# Side-chain changes in a minibinder against a RidA family protein

The site on this RidA family protein from Phycisphaerales poses a mixed chemical problem. Its helices expose hydrophobic side chains among charged ones, mostly acidic, and an adjoining loop adds polar groups. A binder must cover the greasy surface without stranding the polar groups around it.

Target sequence: MPHQRQRVLTGTTWEERNGYARAVRVGPFVYVSGTIAADEAGNIHAPESTFLQTMYALDKIEGALEKLGATKRDVVRTRIFVKHIRNQDDAGRAHLEFFGDLMPCCTMLEVSALASPMALVEIEVDAVIAAELPGG

Starting binder, a helical design of 83 residues: GISEEERKREEEERNENARKLLEKMEEFLEKVKNSKNPEIRRVARYLLRIIRYFLHEISKGRMSPSKSDIEYLARMLAELIER

Predicted complex (target, then binder):
């Protein structure tokens, strides 16, 4: 039985220009695109703080999950891309503060560049709404 | 020159000033966190999460927010008030 594909679009020119959605849901599976600390105007918040940019990006991800009927409790994997590995603990502290005891799988890597020069971190998540899996 | 004892005193004063400012921000945001305007609610909840984290870390002696962190929070609060 085919599952409808649900999408979250935030109306950015990047989404239209590059052909991607903020988040996609198929059945119980939810995927949120790489997210940085950019507001609706494209301004990067807290340009000197990996901790604050991580908190901002996670807040945006939470909003996208909620629009698709998921919550942060459904997140099973995060991938964190930092511009400078020396700031990994700042991203980790934000991740811990946001997820607490939920403890999703996590990969953290340094990357040579992110799409916005002021972005210090980019995060993507995978989620599974377990209550909607076969067998409960 | 500044002695080691004077440097510690100045750092403790800066931390206390940061704590007091964060507590005032928290008080205001508590009043607006349930606003009927969904944009205000999201920003207020986001800011409260950060402020509570910093206050907790200060209380445990683990870290203090930087000057730029405080300036960011103040700008965000000012923008929220203008809405």
């Amino acid at each position: 039985m085919p599952h409808q594909r649900q999408r979250v679009l935030t109306g950015t020119t990047w989404e239209e220009r590059n052909g991607y959605a903020r988040a996609v849901r198929v059945g119980p599976f939810v995927y949120v695109s790489g997210t940085i600390a950019a507001d609706e105007a494209g301004n990067i918040h807290a340009p000197e703080s990996t901790f604050l940019q991580t908190m901002y990006a996670l807040d945006k991800i939470e909003g996208a999950l909620e629009k698709l009927g998921a919550t942060k409790r459904d997140v099973v994997r995060t991938r964190i891309f930092v511009k400078h590995i020396r700031n990994q603990d700042d991203a980790g502290r934000a991740h811990l503060e946001f997820f607490g005891d939920l403890m999703p799988c996590c990969t953290m890597l340094e990357v040579s560049a992110l799409a916005s020069p002021m972005a210090l971190v980019e995060i993507e998540v995978d989620a599974v709404i377990a209550a909607e899996l076969p067998g409960g | 020159g500044i002695s080691e004892e004077e440097r510690k005193r100045e750092e403790e004063e800066r931390n206390e000033n940061a704590r007091k400012l964060l507590e005032k921000m928290e008080e205001f945001l508590e009043k607006v966190k349930n606003s009927k305007n969904p944009e205000i609610r999201r920003v207020a909840r986001y800011l409260l999460r950060i402020i509570r984290y910093f206050l907790h870390e200060i209380s445990k002696g683990r870290m203090s927010p930087s000057k730029s962190d405080i300036e960011y929070l103040a700008r965000m609060l000012a923008e929220l008030i203008e809405r």

Every structure here is computed, and every statement about binding is inferred from those models rather than measured. Each variant is compared with the baseline, the best design up to that point.

## The helical face and the neighbouring loop

Changing M to L at position 76 renders the binder neither more nor less potent in the prediction. Both side chains, on binder helix 3, rest against H45 in the target loop, so this contact appears not to need methionine's sulfur or flexibility. M76 stays.

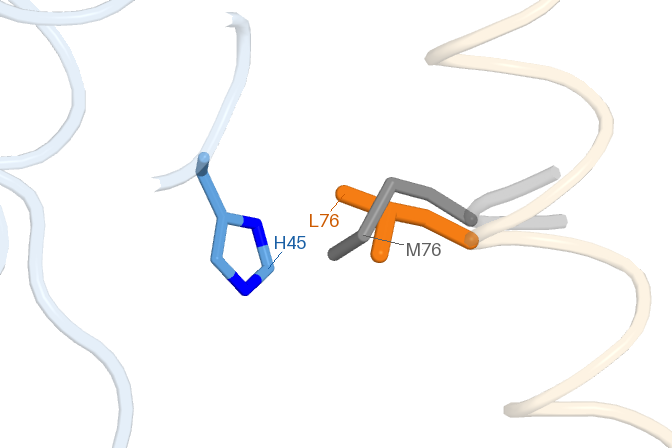
The M to L change at position 76 beside H45, with the old side chain gray, the new one orange and target residues blue. In every panel, a dashed line is a polar contact in that particular model; some don't hold up in repeat predictions, and the text doesn't count them.

The variant with R to L at position 42 probably binds far less strongly. R42, on binder helix 2, forms a salt bridge with target D59 and a hydrogen bond to its backbone. Leucine's side chain can make neither, and the complex is no longer modelled with confidence.

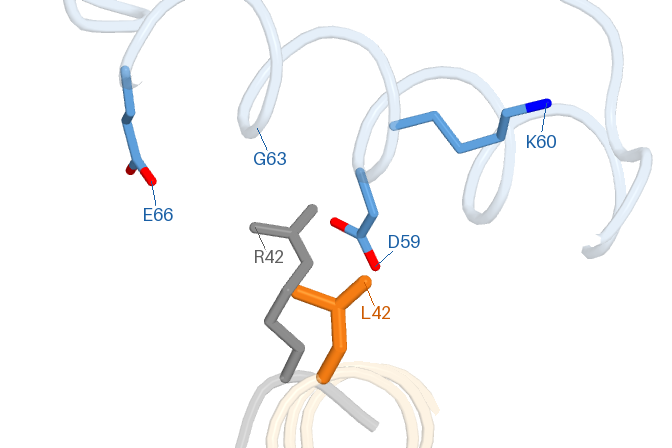
R to L at position 42, with target D59, K60, G63 and E66.

With F to L at position 54, predicted binding moves downward. The F54 ring on helix 2 lies against target F51 and L52, whereas leucine only grazes F51. The smaller side chain apparently leaves this hydrophobic patch underfilled.

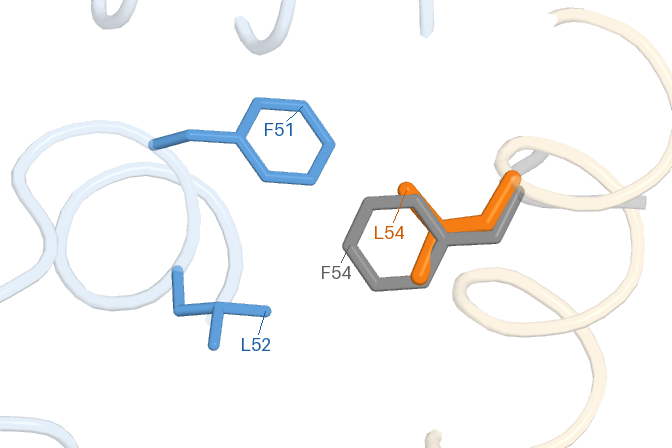
F to L at position 54, with target F51 and L52.

For R to Y at position 42, modelled binding suffers greatly, and no reliable arrangement of the complex emerges. Tyrosine can donate a hydrogen bond but has no charge to pair with target D59. Together with the leucine variant, this suggests a need for arginine's charge and reach.

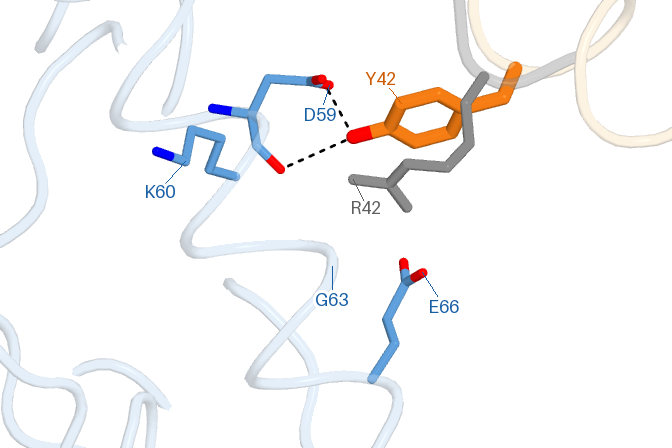
R to Y at position 42, with target D59, K60, G63 and E66.

The change of Y to W at position 72 seems to hurt predicted binding severely. Y72, on helix 3, hydrogen-bonds to target H45 and nestles against H45, A46 and L52. With tryptophan in this baseline, the binder's placement is too uncertain for contacts to explain the loss.

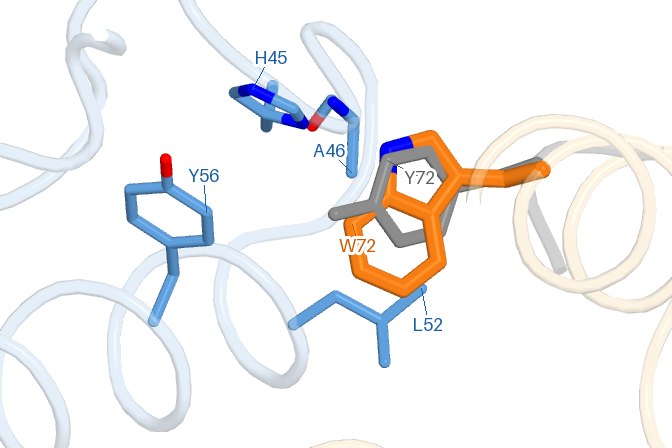
Y to W at position 72, with target H45, A46, L52 and Y56.

Changing R to E at position 49 renders the binder far less potent in the prediction, with no dependable docking. R49, on helix 2, lies along target M55 and F98 and forms a salt bridge with E62, though it sits near the like-charged K72. Glutamate presumably turns the attraction to E62 into repulsion.

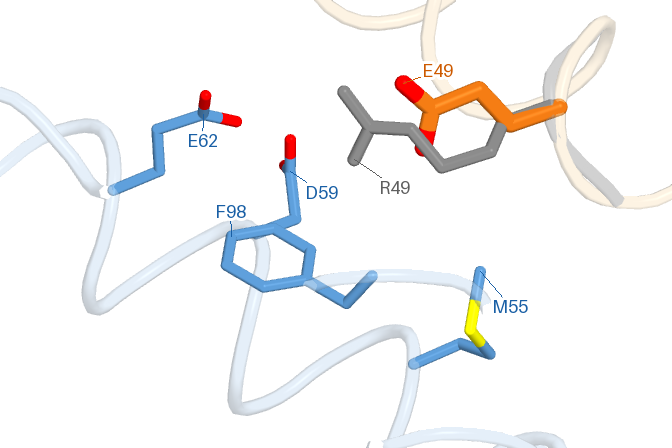
R to E at position 49, laid onto the earlier design's pose, with target M55, D59, E62 and F98.

The variant with R to F at position 49 probably binds much less strongly too, and its placement is again unresolved. A phenyl ring could in principle suit target M55 and F98, but it offers E62 no partner. The starting design remains the baseline.

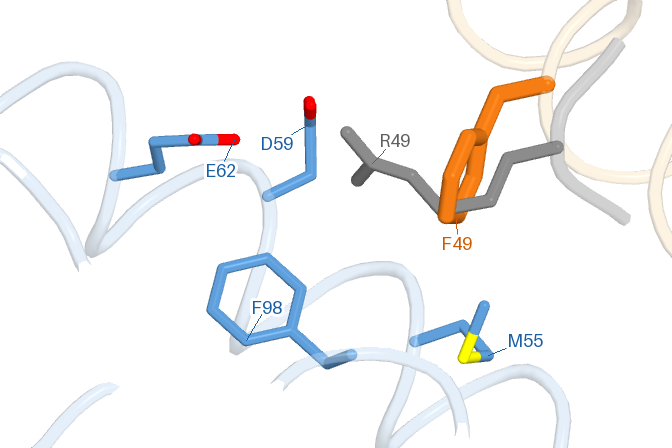
R to F at position 49, with target M55, D59, E62 and F98.

## Helix 3 along the target loop

With D to E at position 69, predicted binding moves upward. Aspartate contacts only target L52. Glutamate, longer by a methylene group, keeps that contact and also lies against target S49 and hydrogen-bonds to it, while binder S68 settles against target E48. The extra reach likely explains the gain, and E69 enters the baseline.

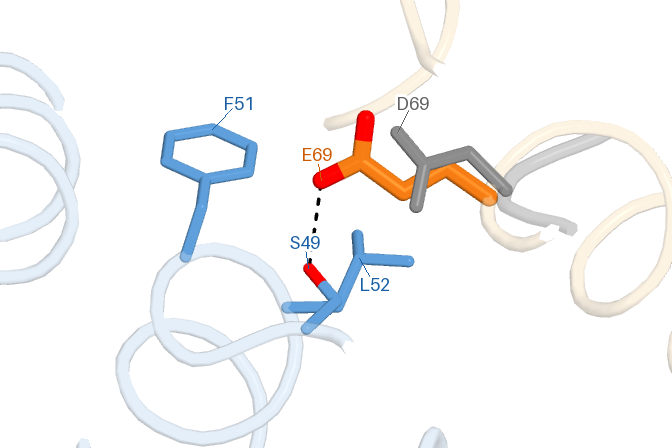
D to E at position 69, with target S49, F51 and L52.

For Y to F at position 72, modelled binding suffers. Without the hydroxyl, the ring still touches target H45 and A46 but loses the hydrogen bond to H45 and the contact with L52. Binder Y46 now meets and hydrogen-bonds to H45, while R42 loses its bond to the target D59 backbone and F54 parts from L52. The missing bond at position 72 may let the interface shift, so Y72 stays.

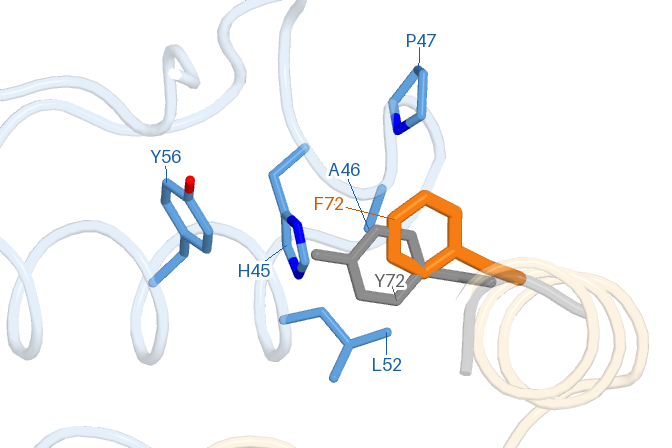
Y to F at position 72, with target H45, A46, P47, L52 and Y56.

## Helix 2 around target M55

The change of Y to F at position 46 seems to help predicted binding. Both rings lie against target M55, Y56 and D59, so the contacts do not explain the gain. The hydroxyl has no target partner in the baseline, and removing it may spare the cost of burying a polar group. F46 joins E69 in the baseline.

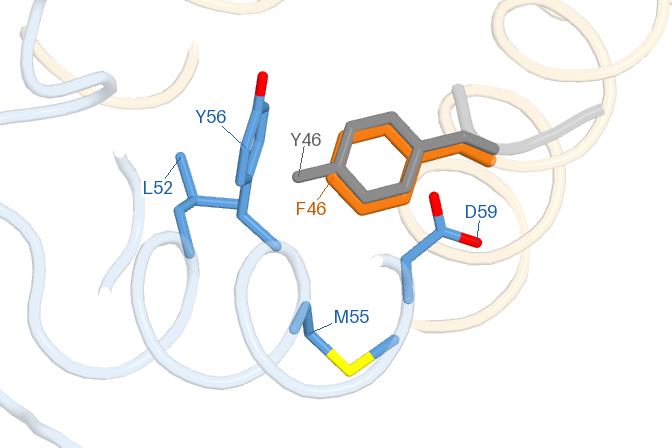
Y to F at position 46, with target L52, M55, Y56 and D59.

On this baseline, R to F at position 49 renders the binder less potent in the prediction, a milder loss than before. The ring now has a defined place against target M55 and E97, but the F98 contact and E62 salt bridge are gone. Hydrophobic contact alone appears unable to replace them, and R49 stays.

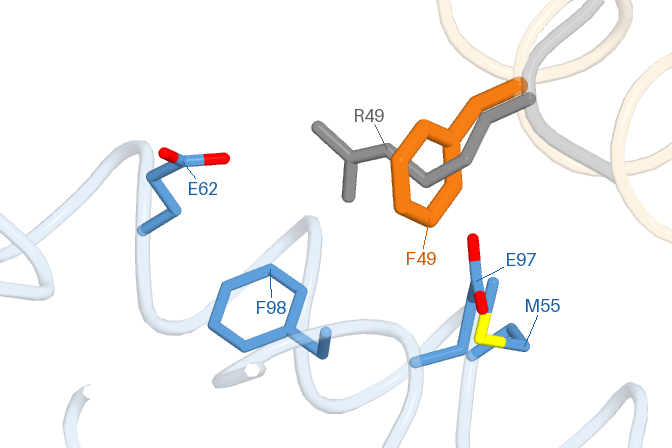
R to F at position 49, with target M55, E62, E97 and F98.

## The loop, the F51 patch and the binder's N-terminus

The variant with M to Q at position 76 probably binds as strongly as the baseline. Glutamine only brushes target H45, where methionine rests against it, which suggests that this contact contributes little. M76 stays.

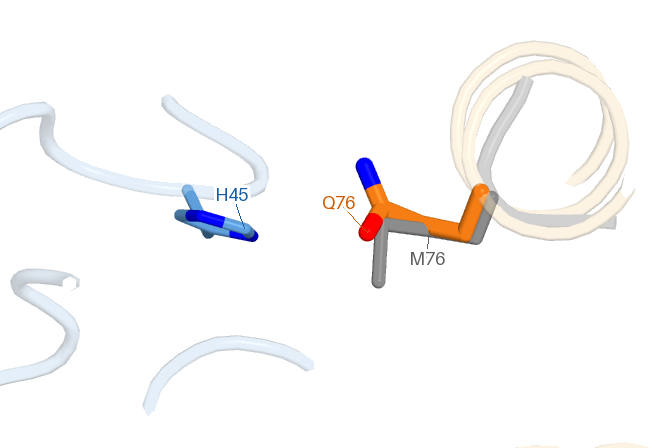
M to Q at position 76, with target H45.

With E to W at position 69, predicted binding moves sharply downward, and the model cannot place the binder reliably. A bulky, rigid indole is probably a poor fit where slender glutamate reaches past target L52 to bond with S49.

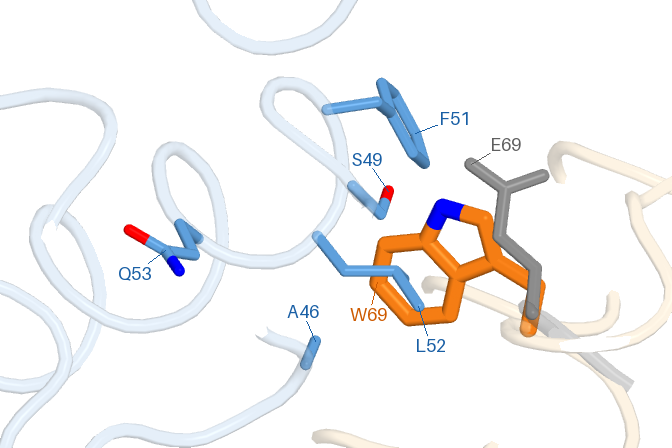
E to W at position 69, laid onto the earlier design's pose, with target A46, S49, F51, L52 and Q53.

For E to P at position 4, modelled binding is essentially unaffected. Neither residue makes a lasting contact with the target, and proline is often tolerated near the start of a helix, as here in helix 1. E4 stays.

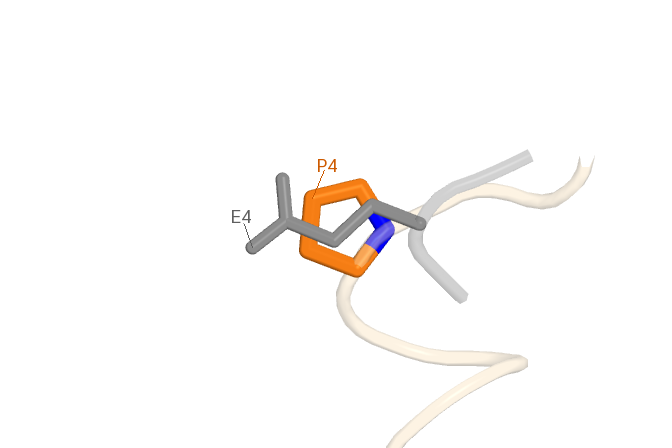
E to P at position 4, with no target residue close enough to be drawn.

On this baseline, Y to W at position 72 seems not to matter for predicted binding. Tryptophan preserves the hydrogen bond to target H45 and the contacts with H45, A46 and L52. It also reaches Y56, while binder M76 loses touch with H45. The same change is very costly in the starting design, so E69 and F46 may together steady the complex enough to accommodate it. Y72 stays.

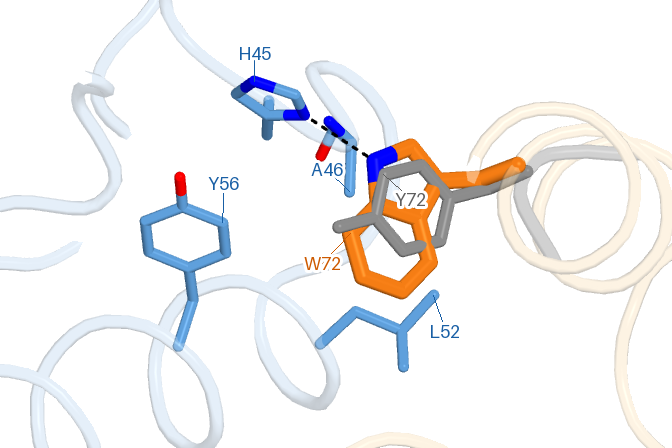
Y to W at position 72, with target H45, A46, L52 and Y56.

Changing E to H at position 69 renders the binder less potent in the prediction. Histidine still hydrogen-bonds to target S49 and touches L52, but no longer lies snugly against S49. Binder F54 and S68 also lose their contacts with target L52 and E48, respectively. The hydrogen bond alone appears insufficient.

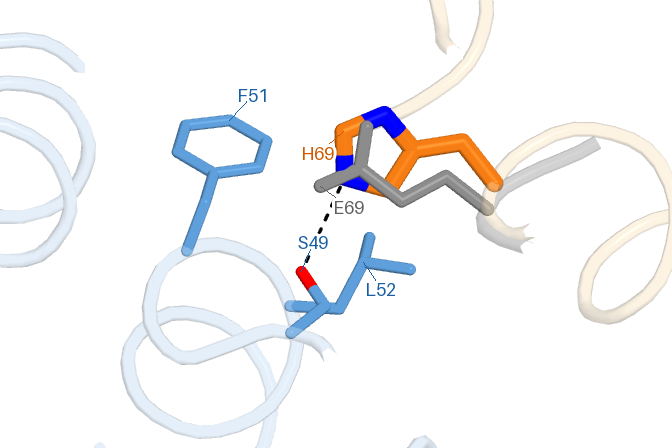
E to H at position 69, with target S49, F51 and L52.

The variant with F to W at position 54 probably binds about as strongly as the baseline. Tryptophan covers target F51 and L52 as phenylalanine does. Given the leucine result, an aromatic ring seems useful here, but a larger one adds nothing evident. F54 stays.

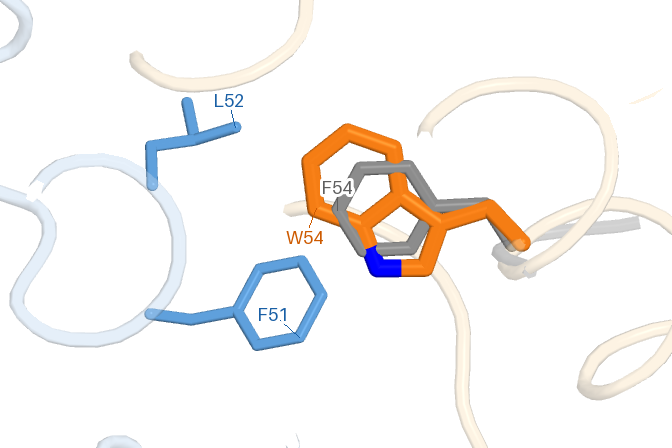
F to W at position 54, with target F51 and L52.

With E to R at position 69, predicted binding moves steeply downward. Arginine keeps the target L52 contact but leaves S49 and forms a salt bridge with D90. Binder Y53 loses its hydrogen bond to target R93, and F54 parts from L52. The new ion pair seems to come at the expense of the wider fit.

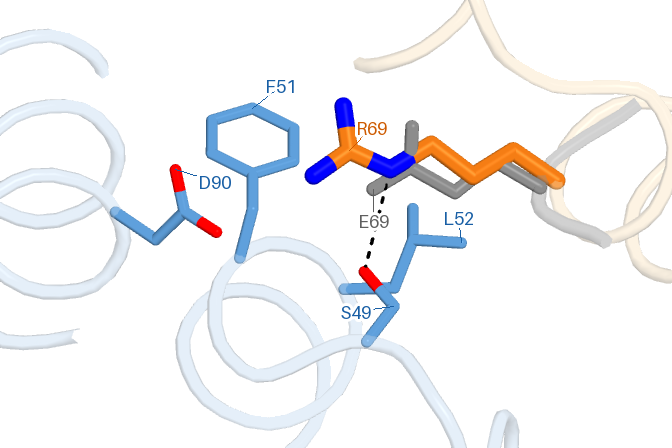
E to R at position 69, with target S49, F51, L52 and D90.

For E to L at position 69, modelled binding suffers heavily. Leucine cannot hydrogen-bond to target S49 and scarcely reaches L52. The contacts of binder F54 with target L52 and binder S68 with target E48 disappear, and binder E39 approaches the like-charged target E40. Losing the polar link plausibly lets the binder slip, and E69 stays.

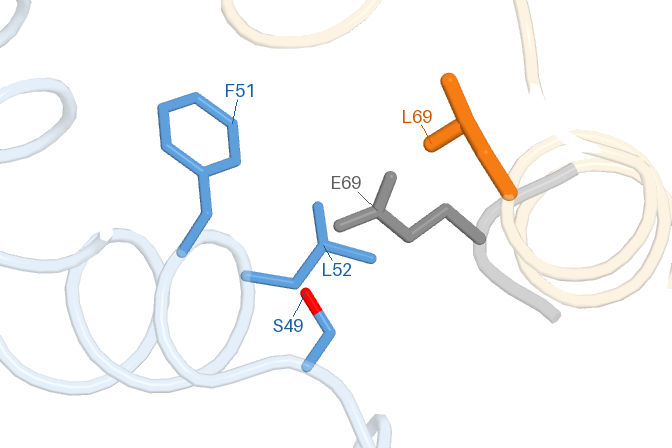
E to L at position 69, with target S49, F51 and L52.

## What the target wants from a binder

The best design carries D to E at position 69 and Y to F at position 46. It is predicted to bind far better than the start, with a confidently modelled interface in which binder R42 also pairs with target E66.

Final sequence: GISEEERKREEEERNENARKLLEKMEEFLEKVKNSKNPEIRRVARFLLRIIRYFLHEISKGRMSPSKSEIEYLARMLAELIER

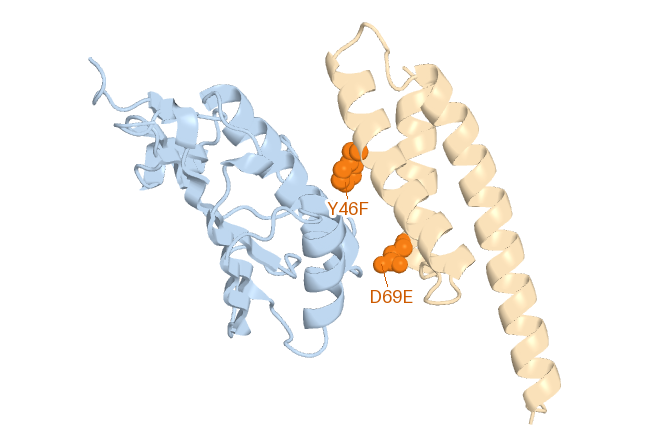
The whole final complex, with the target pale blue, the binder pale orange and the changed side chains at positions 46 and 69 as orange spheres.

The predictions favor a hydrophobic centre flanked by well-placed polar groups. On binder helix 2, they favor phenylalanine at position 46, against target M55 and Y56, and phenylalanine or tryptophan at 54, against F51 and L52. Binder I50 and Y53 complete this face but are not varied. Arginines at 42 and 49 meet the acidic target residues D59, E66 and E62.

On helix 3, the predictions favor glutamate at 69 to reach target S49, and an aromatic residue at 72 that can hydrogen-bond to H45. Tyrosine is the safer choice there, since tryptophan's outcome depends on the rest of the design. Positions 4 and 76 tolerate the changes tried.

The changes to avoid are those that remove either arginine's charge, shrink the ring at 54 to leucine, strip the hydrogen-bonding group from 72, or put a bulky, basic or purely hydrophobic side chain at 69.